# Tuning an antibody Fv against an Actinomadura UspA domain

The target was a UspA domain-containing protein from Actinomadura, possibly just one domain of it. The site was an arginine-rich surface where a helix runs beside a strand.

Target sequence: MSARLLLAVEDSPAALAAARYAVELARTLHAGITAVAVVPNGALVATATATATATAGTFDVPNGDGPTHPPARTVLGHIERLAHLEEVRLQTVRRSGDVARRVLDEARRVGPDLIVLGRAENSASADRAVLAPWVTRVLESAHQPVLVVPAEWRPRGSRPARGPLGRPGS

Starting Fv: VH: EVQLLESGGGLVQPGGSLRLSCAASGFTFSDVDMGWVRQAPGKGLEWVSSIYGNSGNTYYADSVKGRFTISRDNSKNTLYLQMNSLRAEDTAVYYCAKTDPYNPSRGFDYWGQGTLVTVSS VL: DIQMTQSPSSLSASVGDRVTITCRASQYVDNDLNWYQQKPGKAPKLLIYSASNLQSGVPSRFSGSGSGTDFTLTISSLQPEDFATYYCQQYYSDVKTFGQGTKVEIK

Predicted structure:
């Protein structure tokens, strides 16, 4: 049985790092990814209008498999391309509203083995980063293991290649 | 190209049982949330039950909870509704419906033609 | 369960009229509100999803608005083929309740 990951996607550097991590992990585990893109109410309406304009003639036309392709510069566009390159099965789901609520709704719908999300932060308090409230709420309410990826995370293979002479033991 | 075909309706006495089937084609069945919606003659739509595609979690209207069981067989692309302890108020056309797995906010984006269940002595 | 109340229960209107149907949820449902059209003897058909998004193939004279608890379906210029019953449905909870329906009759 192959594992299934649920990736929470929102517009942030942490979400981009989480997307990269999820693809790396899914490739290693031979797992599939469901990516849920959550935007605030109102923002989805504006995004849907822009998406419809950008994909005129293909927006939500078929009741078949597969979503419309997101614009290349979004986090969804990035993970779609990366999953394709890494041959990781990806499904995307679009939701609007409260991020924590929609992530938890998708966890119940999909039944993933692991939830992957970015360490989204509010402003620091003293010398500590404070988790965004929606991250805390997912951690408190999820029935699955949750993995939180810091925005600074980089894949091991993302460094510029130094040719085939990689350091032994590094 | 999407098709949902309900079957298994008919006449049954109160307290009896009946099993409805919905044969699905034209989409990847296993990823799709499915539901049953009924309509009594001359009345409005009433949601009966749903089953999520990936998790398999099931939910029921209070009016049928404990008497009806929704299930699916992904190898046969078929949705089922087992109806037990039937009552006269269960008389309705039963529709099979699917959701869009890529945008669940669409609710039931495709419906079958329905199958009639009549519960009377 | 979230109760959905539609108003009016029925209405009669002339071709070309603007028709407005309302739907009120007993609890907050965000934008998770769909509208369906049903003609006699036929299965329901999705018109509007997420309160305001037009389903593919649905004429642009249909529109939806609202959020939270109060929602509206509007037909900007009623056509003869719009004779039908209209239902709202919340999809916010796992228990997916419908409104009681609004029958639109053309004079």
């Amino acid at each position: 049985m192959s594992a299934r990951l649920l990736l929470a996607v929102e517009d942030s550097p942490a979400a981009l790092a989480a997307a990269r991590y999820a693809v790396e992990l899914a490739r290693t585990l031979h797992a599939g990814i469901t990516a849920v893109a959550v935007v605030p109410n109102g923002a989805l309406v504006a995004t849907a209008t822009a998406t419809a304009t950008a994909t005129a003639g293909t927006f939500d036309v078929p009741n078949g498999d597969g979503p419309t392709h997101p614009p290349a510069r979004t986090v969804l566009g990035h993970i779609e391309r990366l999953a394709h390159l890494e041959e990781v099965r990806l499904q995307t789901v679009r939701r609007s509203g409260d991020v924590a609520r929609r992530v938890l709704d998708e966890a119940r719908r999909v039944g993933p083995d692991l939830i992957v999300l970015g360490r989204a932060e509010n402003s620091a308090s003293a010398d500590r980063a404070v988790l965004a409230p929606w991250v805390t709420r997912v951690l408190e309410s999820a029935h699955q293991p949750v993995l939180v990826v810091p925005a600074e995370w980089r894949p091991r293979g993302s460094r510029p290649a130094r040719g085939p002479l990689g350091r032994p033991g590094s | 190209e999407v098709q949902l075909l309900e079957s298994g309706g008919g006449l049954v006495q109160p307290g009896g049982s009946l099993r409805l089937s919905c044969a699905a084609s034209g989409f990847t069945f296993s990823d799709v949330d499915m539901g049953w919606v009924r309509q009594a003659p001359g009345k409005g739509l009433e949601w009966v039950s749903s089953i999520y595609g990936n998790s398999g979690n099931t939910y029921y209207a209070d009016s049928v909870k404990g008497r009806f069981t929704i299930s699916r067989d992904n190898s046969k692309n078929t949705l089922y509704l087992q109806m037990n302890s039937l009552r006269a108020e269960d008389t309705a056309v039963y529709y099979c419906a699917k959701t869009d797995p890529y945008n669940p906010s669409r609710g039931f984006d495709y419906w079958g033609q329905g199958t009639l269940v009549t519960v009377s002595s | 369960d979230i109760q959905m109340t539609q108003s009016p229960s029925s209405l009669s209107a002339s071709v070309g009229d603007r028709v407005t149907i309302t739907c009120r949820a007993s609890q907050y449902v965000d934008n998770d509100l769909n509208w369906y059209q049903q003609k006699p003897g036929k299965a329901p058909k999705l018109l509007i999803y997420s309160a305001s998004n037009l389903q593919s193939g649905v004429p642009s004279r249909f529109s939806g608005s609202g959020s939270g608890t109060d929602f509206t379906l509007t037909i900007s210029s009623l056509q003869p083929e719009d004779f039908a019953t209209y239902y709202c449905q919340q999809y916010y909870s796992d228990v997916k309740t419908f409104g009681q329906g609004t029958k639109v009759e053309i004079k």

Binder residues carry H: or L: for the heavy or light chain, numbered sequentially along each; target residues have no prefix. All structures and binding outcomes here were computed, not measured. In each round, a script made changes to the best design so far, the reference.

## Round 1

H:N57E replaced a CDR-H2 asparagine that hydrogen-bonded to the backbone of R108. As I read the prediction, this was a large loss for binding. No reliable pose emerged. Glutamate is longer and cannot donate a hydrogen bond, either of which may have mattered.

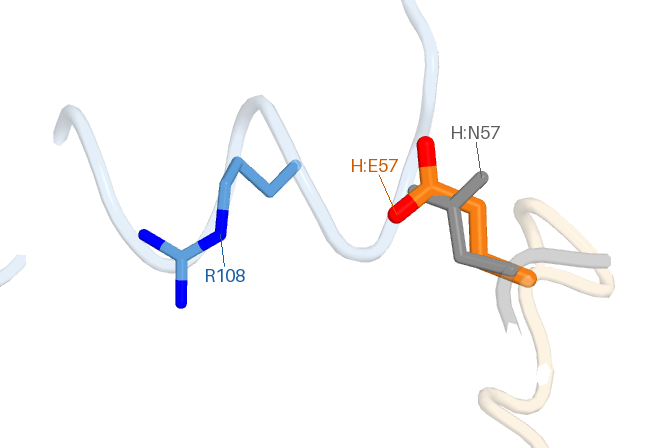
H:N57E near R108, with the old side chain gray, the new one orange and the target blue. Here and below, any dashes link polar atoms that lie close in one sampled model; a bond that most other predictions lack is treated as absent in the text.

## Round 2

H:N54P/H:Y102D/L:D94S altered residues that lay against V110, rested on G66 and P67, and salt-bridged R108, respectively. Predicted affinity came out about even with the reference, which stayed. The pose shifted: H:P54 touched R109 and V110, H:D102 made a backbone hydrogen bond with R94, and L:S56 met D65. These gains may have offset the lost R108 bridge.

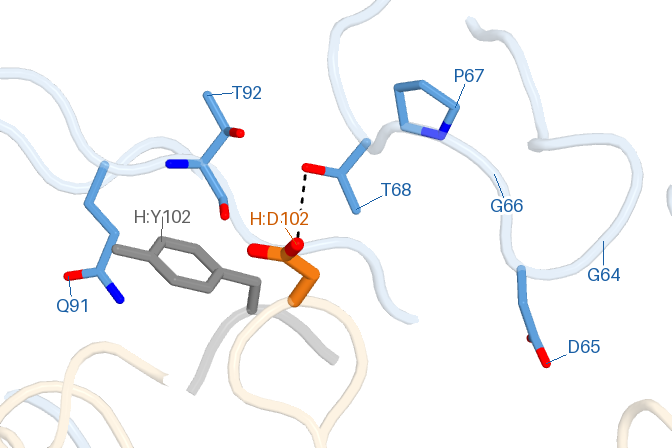
H:Y102D beside the G64–T68 stretch, Q91 and T92.

## Round 3

H:P101M/H:S105D changed CDR-H3, where the proline grazed V93 and R109 and the serine grazed R95. In silico, this looked like a major upgrade, and it became the reference.

H:D105 salt-bridged R95 and R102 and hydrogen-bonded to the S96 backbone, while H:M101 remained peripheral. As the pose shifted, L:D32 paired with R101 and L:N31 met N41, though L:D30 lost its bridge to R102 and L:Y92 a hydrogen bond to R101. A carboxylate between arginines is the likely explanation, although it was not tested alone.

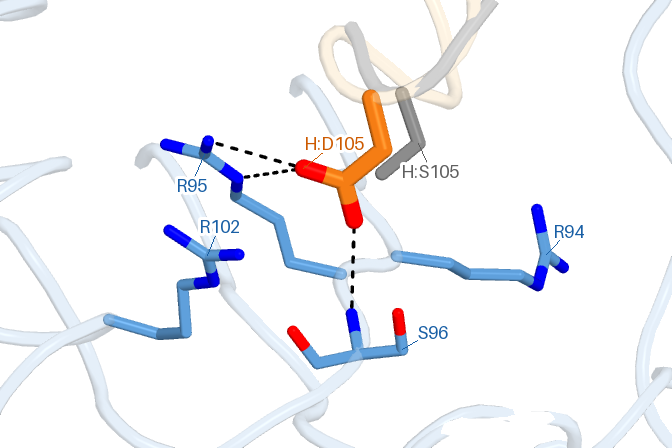
H:S105D among R94, R95, S96 and R102.

## Round 4

H:N57Q/H:P104Y/L:Y91F replaced the asparagine bonded to R108, a proline nestled against V93, R95 and R109, and a tyrosine skimming R95 and R102. Bearing these changes, the Fv was predicted to bind far less strongly. It had no trustworthy pose. Tyrosine may have been too bulky for the proline's niche, but H:N57 was again a suspect.

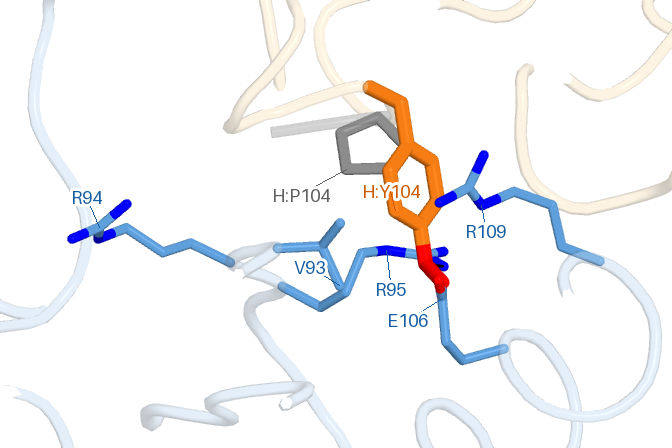
H:P104Y with V93, R95, E106 and R109.

## Round 5

H:Y102I/L:D94S removed the ring on G66 and P67, at a position now backbone-bonded to R94, along with the acid paired with R108. On this prediction, binding would be much weaker. H:I102 kept the backbone bond and leaned on R94, but L:S94 made no lasting contact, and L:N31 and L:Y92 lost contacts with N41 and R101. Perhaps nothing repaid the missing salt bridge this time.

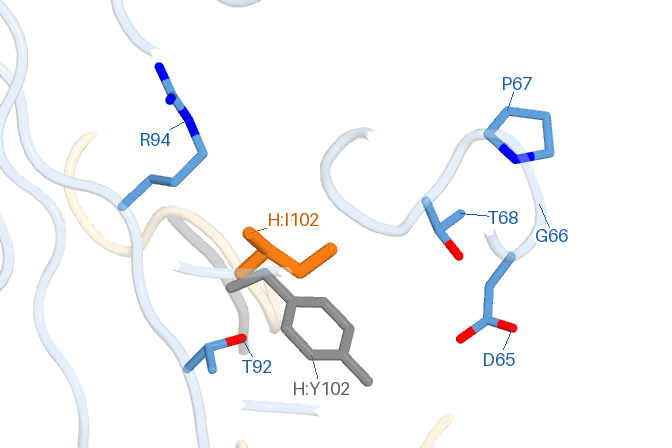
H:Y102I near G66, P67, T92 and R94.

## Round 6

H:N54F/H:M101P/H:Y102N changed the asparagine on V110, the methionine brushing Q91 and V93, and the tyrosine on G66 and P67. The model expected binding to rise, and this became the reference.

H:F54 spread across R4, Q91 and V110. H:N102 kept the R94 backbone bond and added a hydrogen bond to the T92 backbone. H:Y52 reached R108, while H:S55 lost its backbone-to-backbone bond with R109. Broader packing and a polar grip on the strand plausibly both helped. With proline restored, the earlier gain evidently had not needed methionine.

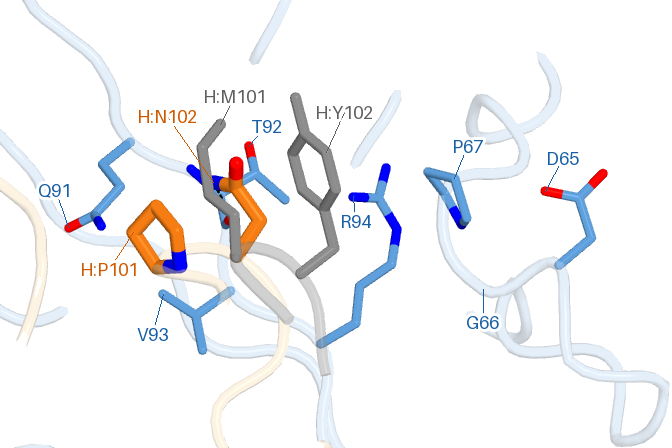
H:Y102N and H:M101P along Q91–R94, near G66 and P67.

## Round 7

H:F54Y/H:D105G added a hydroxyl to the ring on R4, Q91 and V110 and removed the acid holding R95, S96 and R102. To my eye, the computed result was a heavy loss for binding. H:Y54 kept its packing and hydrogen-bonded to Q91, but H:G105 held nothing. The pose moved and the light-chain contacts reshuffled. I suspect the missing carboxylate, without clearing the tyrosine.

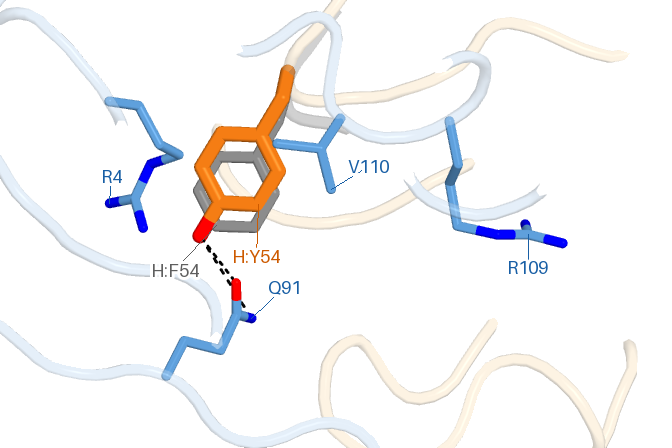
H:F54Y against R4, Q91, R109 and V110.

## Round 8

H:Y52D replaced a tyrosine lying against R108 and R109. Modelled affinity came out far behind the reference. The aspartate scarcely reached R109, and H:D105 lost its bridge to R102. Arginine offers a flat guanidinium and an aliphatic stem as well as charge, and here a ring apparently suited it better than a short acid.

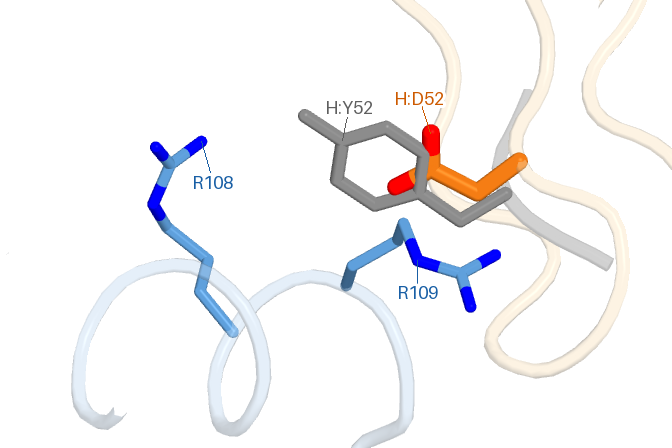
H:Y52D beside R108 and R109.

## Round 9

H:F54P/H:D105S/L:D94T replaced the ring on R4, Q91 and V110, the acid at R95 and R102, and the acid at R108. Checked computationally, it looked like a severe downgrade. H:P54 touched only R109 and V110, H:S105 grazed R95, and L:T94 simply rested on R108. Contacts gained elsewhere, including L:D30 with R102, seemingly could not cover the lost packing and charge pairing.

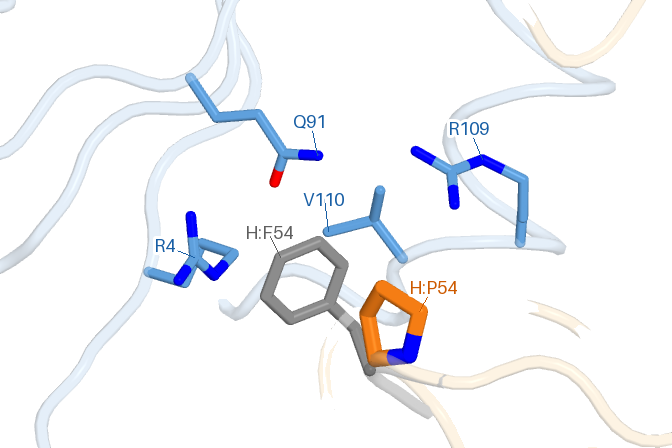
H:F54P with R4, Q91, R109 and V110.

## Round 10

H:G53A added a methyl to a CDR-H2 position with no persistent target contact. With this change, the Fv was predicted to bind more strongly, and it became the reference. The alanine made no steady contact either, and H:Y52 slipped off R108, so the contacts do not explain the gain. Alanine may have stiffened the loop.

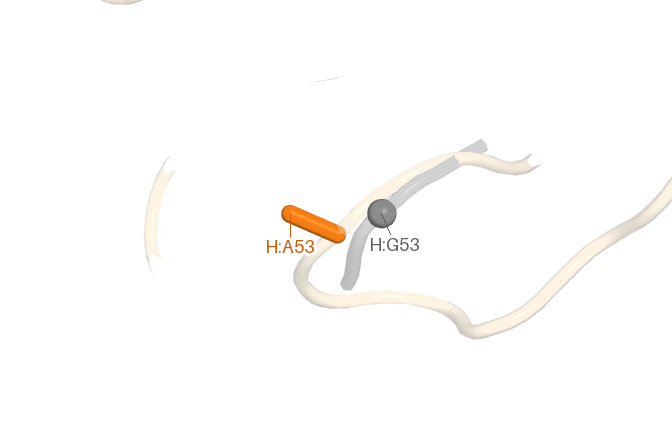
H:G53A, with no target residue near enough to draw.

## Round 11

H:Y52R/H:D105E/L:Y91L changed the tyrosine on R109, the aspartate now holding R95 and S96, and the tyrosine skimming R95 and R102. By the calculation, binding would be much weaker. H:R52 still touched R109 and H:E105 still bonded to R95 and S96, but L:L91 lost touch. The pose shifted, costing H:S55 its packing on V110 and L:S50 its bond to S96. Like charges at R109 or the longer acid could have been responsible.

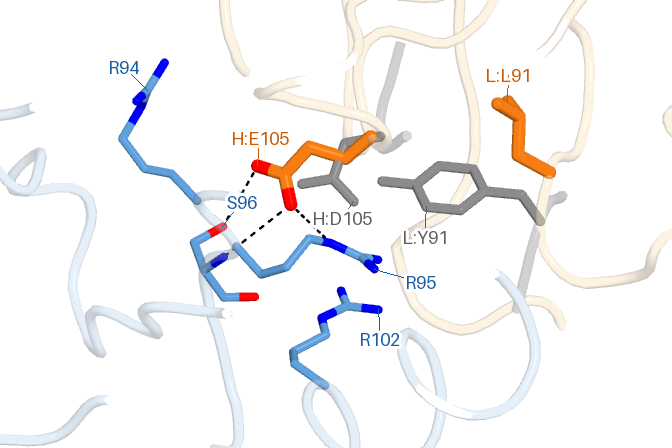
H:D105E and L:Y91L near R95, S96 and R102.

## Round 12

H:P104F/H:R106D/L:Y92S replaced the proline against V93, R95 and R109, an arginine with no stable target contact, and the tyrosine on R101. The model expected binding to fall sharply. No pose could be placed with confidence. As in round 4, a large ring at H:104 may not have fitted, though the other changes clouded that reading.

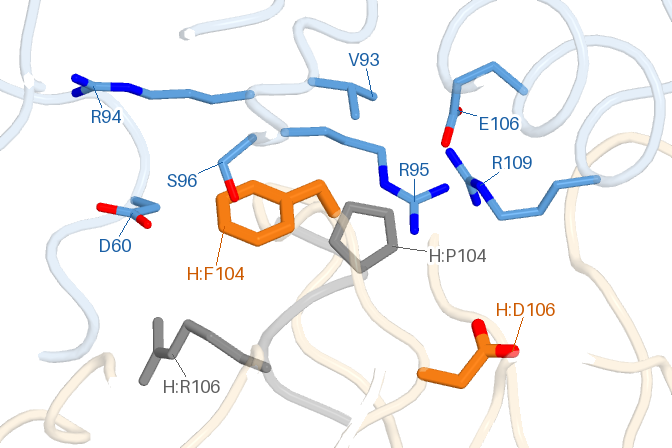
H:P104F and H:R106D, laid onto the earlier design's pose, near V93, R95, E106 and R109.

## Round 13

H:F54Y/H:D100T changed the phenylalanine on R4, Q91 and V110 and an aspartate that did not steadily touch the target. I read the prediction as a large loss for binding. H:Y54 hydrogen-bonded to Q91 but left R4, and H:T100 stayed out of contact. H:N102 switched from T92 to Q91, and L:D30 and L:D32 lost their bridges to R101. Either the hydroxyl or a reshaped CDR-H3 might have unsettled the interface.

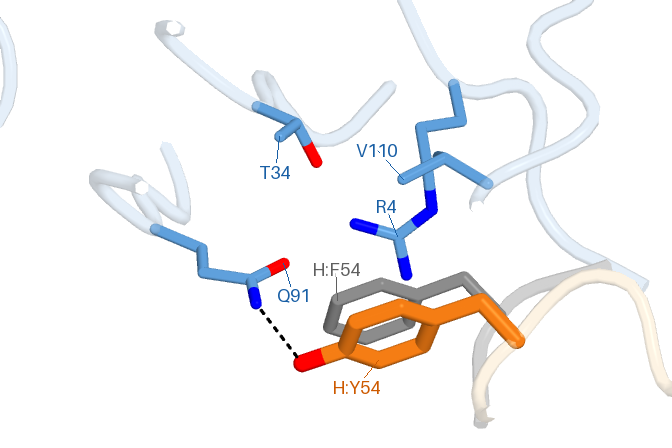
H:F54Y among R4, T34, Q91 and V110.

## Round 14

H:F54Q/H:D105S/H:R106G replaced that same phenylalanine, the acid on R95 and S96, and the non-contacting arginine. Computed affinity fell well behind the reference. H:Q54 hydrogen-bonded to R4 and Q91, H:S105 to R95, and H:G106 made no contact. The T92 bond and the R101 bridges disappeared again. Hydrogen bonds were apparently a poor exchange for ring packing and salt bridges.

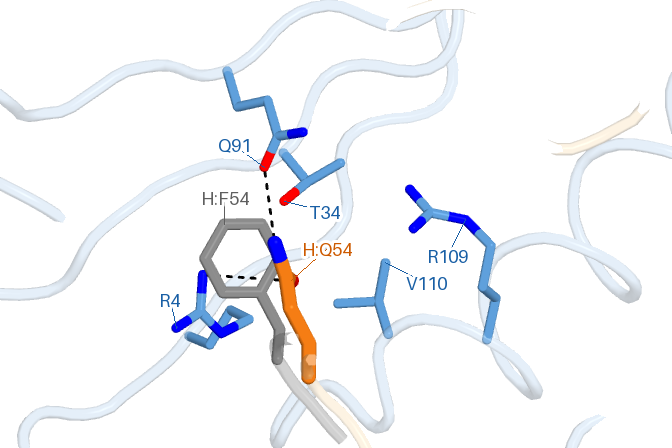
H:F54Q with R4, Q91, R109 and V110.

## Round 15

H:F54M/L:Y91F/L:D94E changed the ring on R4, Q91 and V110, the tyrosine near R95 and R102, and the acid paired with R108. In silico it looked like a wash, and the reference stayed. Each new side chain kept its predecessor's partners; H:S55 regained a backbone bond with R109 while L:S50 lost S96. Methionine probably supplied enough nonpolar surface to stand in for phenylalanine.

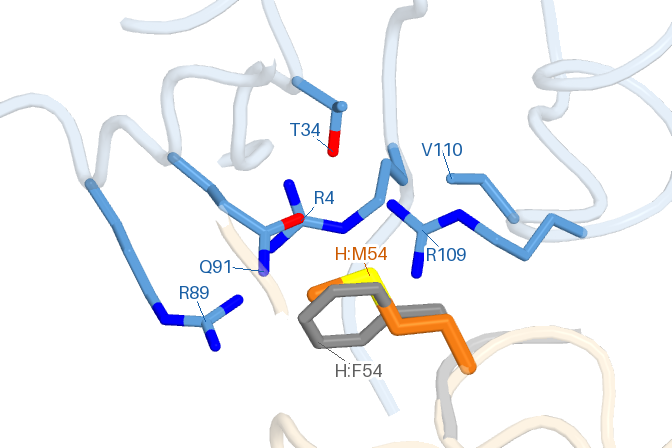
H:F54M against R4, Q91, R109 and V110.

## Round 16

H:D31E/L:D94E lengthened an aspartate whose backbone bonded to Q91 and the one bridging R108. Carrying both, the Fv was predicted to bind about as strongly, so neither was kept. H:E31 only brushed Q91, while L:E94 preserved the bridge. Charge seemed to matter more than length opposite R108.

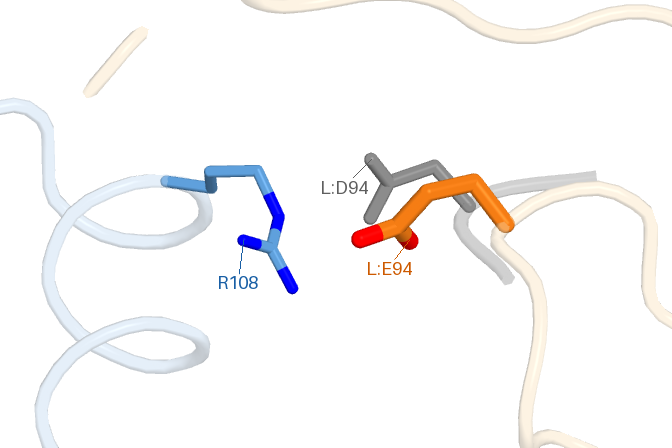
L:D94E facing R108.

## Round 17

H:P101G/H:N102D replaced the proline whose backbone bonded to Q91 and the asparagine bonded to T92 and R94. On this prediction, binding would be weaker. The backbone bonds to Q91 and R94 survived, but the T92 bond went. Aspartate cannot donate to a backbone carbonyl as asparagine can, and glycine may have loosened the loop.

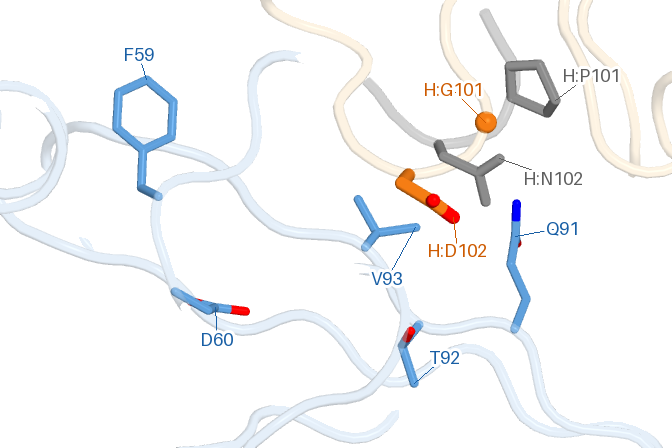
H:N102D and H:P101G near Q91, T92 and V93.

## What the predictions favor

The best design came from round 10 and differed from the start by H:G53A/H:N54F/H:Y102N/H:S105D. It had a confidently modelled interface and far stronger predicted binding than the starting Fv.

Final Fv: VH: EVQLLESGGGLVQPGGSLRLSCAASGFTFSDVDMGWVRQAPGKGLEWVSSIYAFSGNTYYADSVKGRFTISRDNSKNTLYLQMNSLRAEDTAVYYCAKTDPNNPDRGFDYWGQGTLVTVSS VL: DIQMTQSPSSLSASVGDRVTITCRASQYVDNDLNWYQQKPGKAPKLLIYSASNLQSGVPSRFSGSGSGTDFTLTISSLQPEDFATYYCQQYYSDVKTFGQGTKVEIK

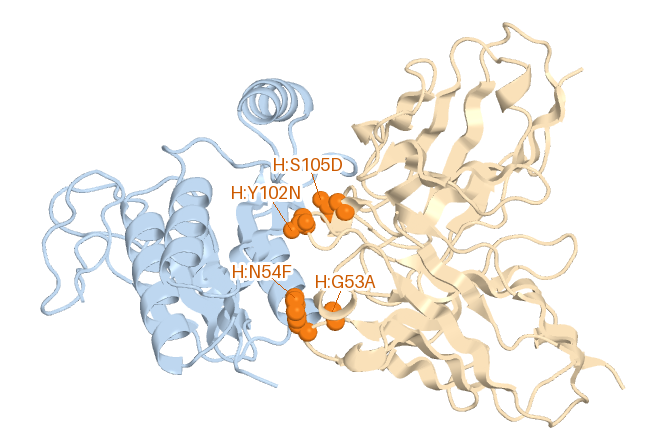
The final complex, with the target pale blue, the binder pale orange and side chains that differ from the start as orange spheres.

The predictions favor acids placed where they can pair with this target's arginines: H:D105 at R95, H:D33 at R109, L:D30 and L:D32 around R101 and R102, and aspartate or glutamate at L:94 for R108. Every variant that replaced H:D105 fared far worse, though always alongside other changes.

Between those charges, they favor packing: tyrosine at H:52 on R109, L:Y92 on R101, a compact proline at H:104, and phenylalanine, or perhaps methionine, at H:54 across R4, Q91 and V110. Asparagine at H:102 appears to suit the strand backbone, and alanine is preferred to glycine at H:53.

The changes to avoid are a charged residue at H:52 and a longer side chain at H:57 and, on the less direct evidence of combined changes, large rings at H:104 and polar replacements for H:F54. Even on so basic a surface, an added acid was no guarantee of better predicted binding.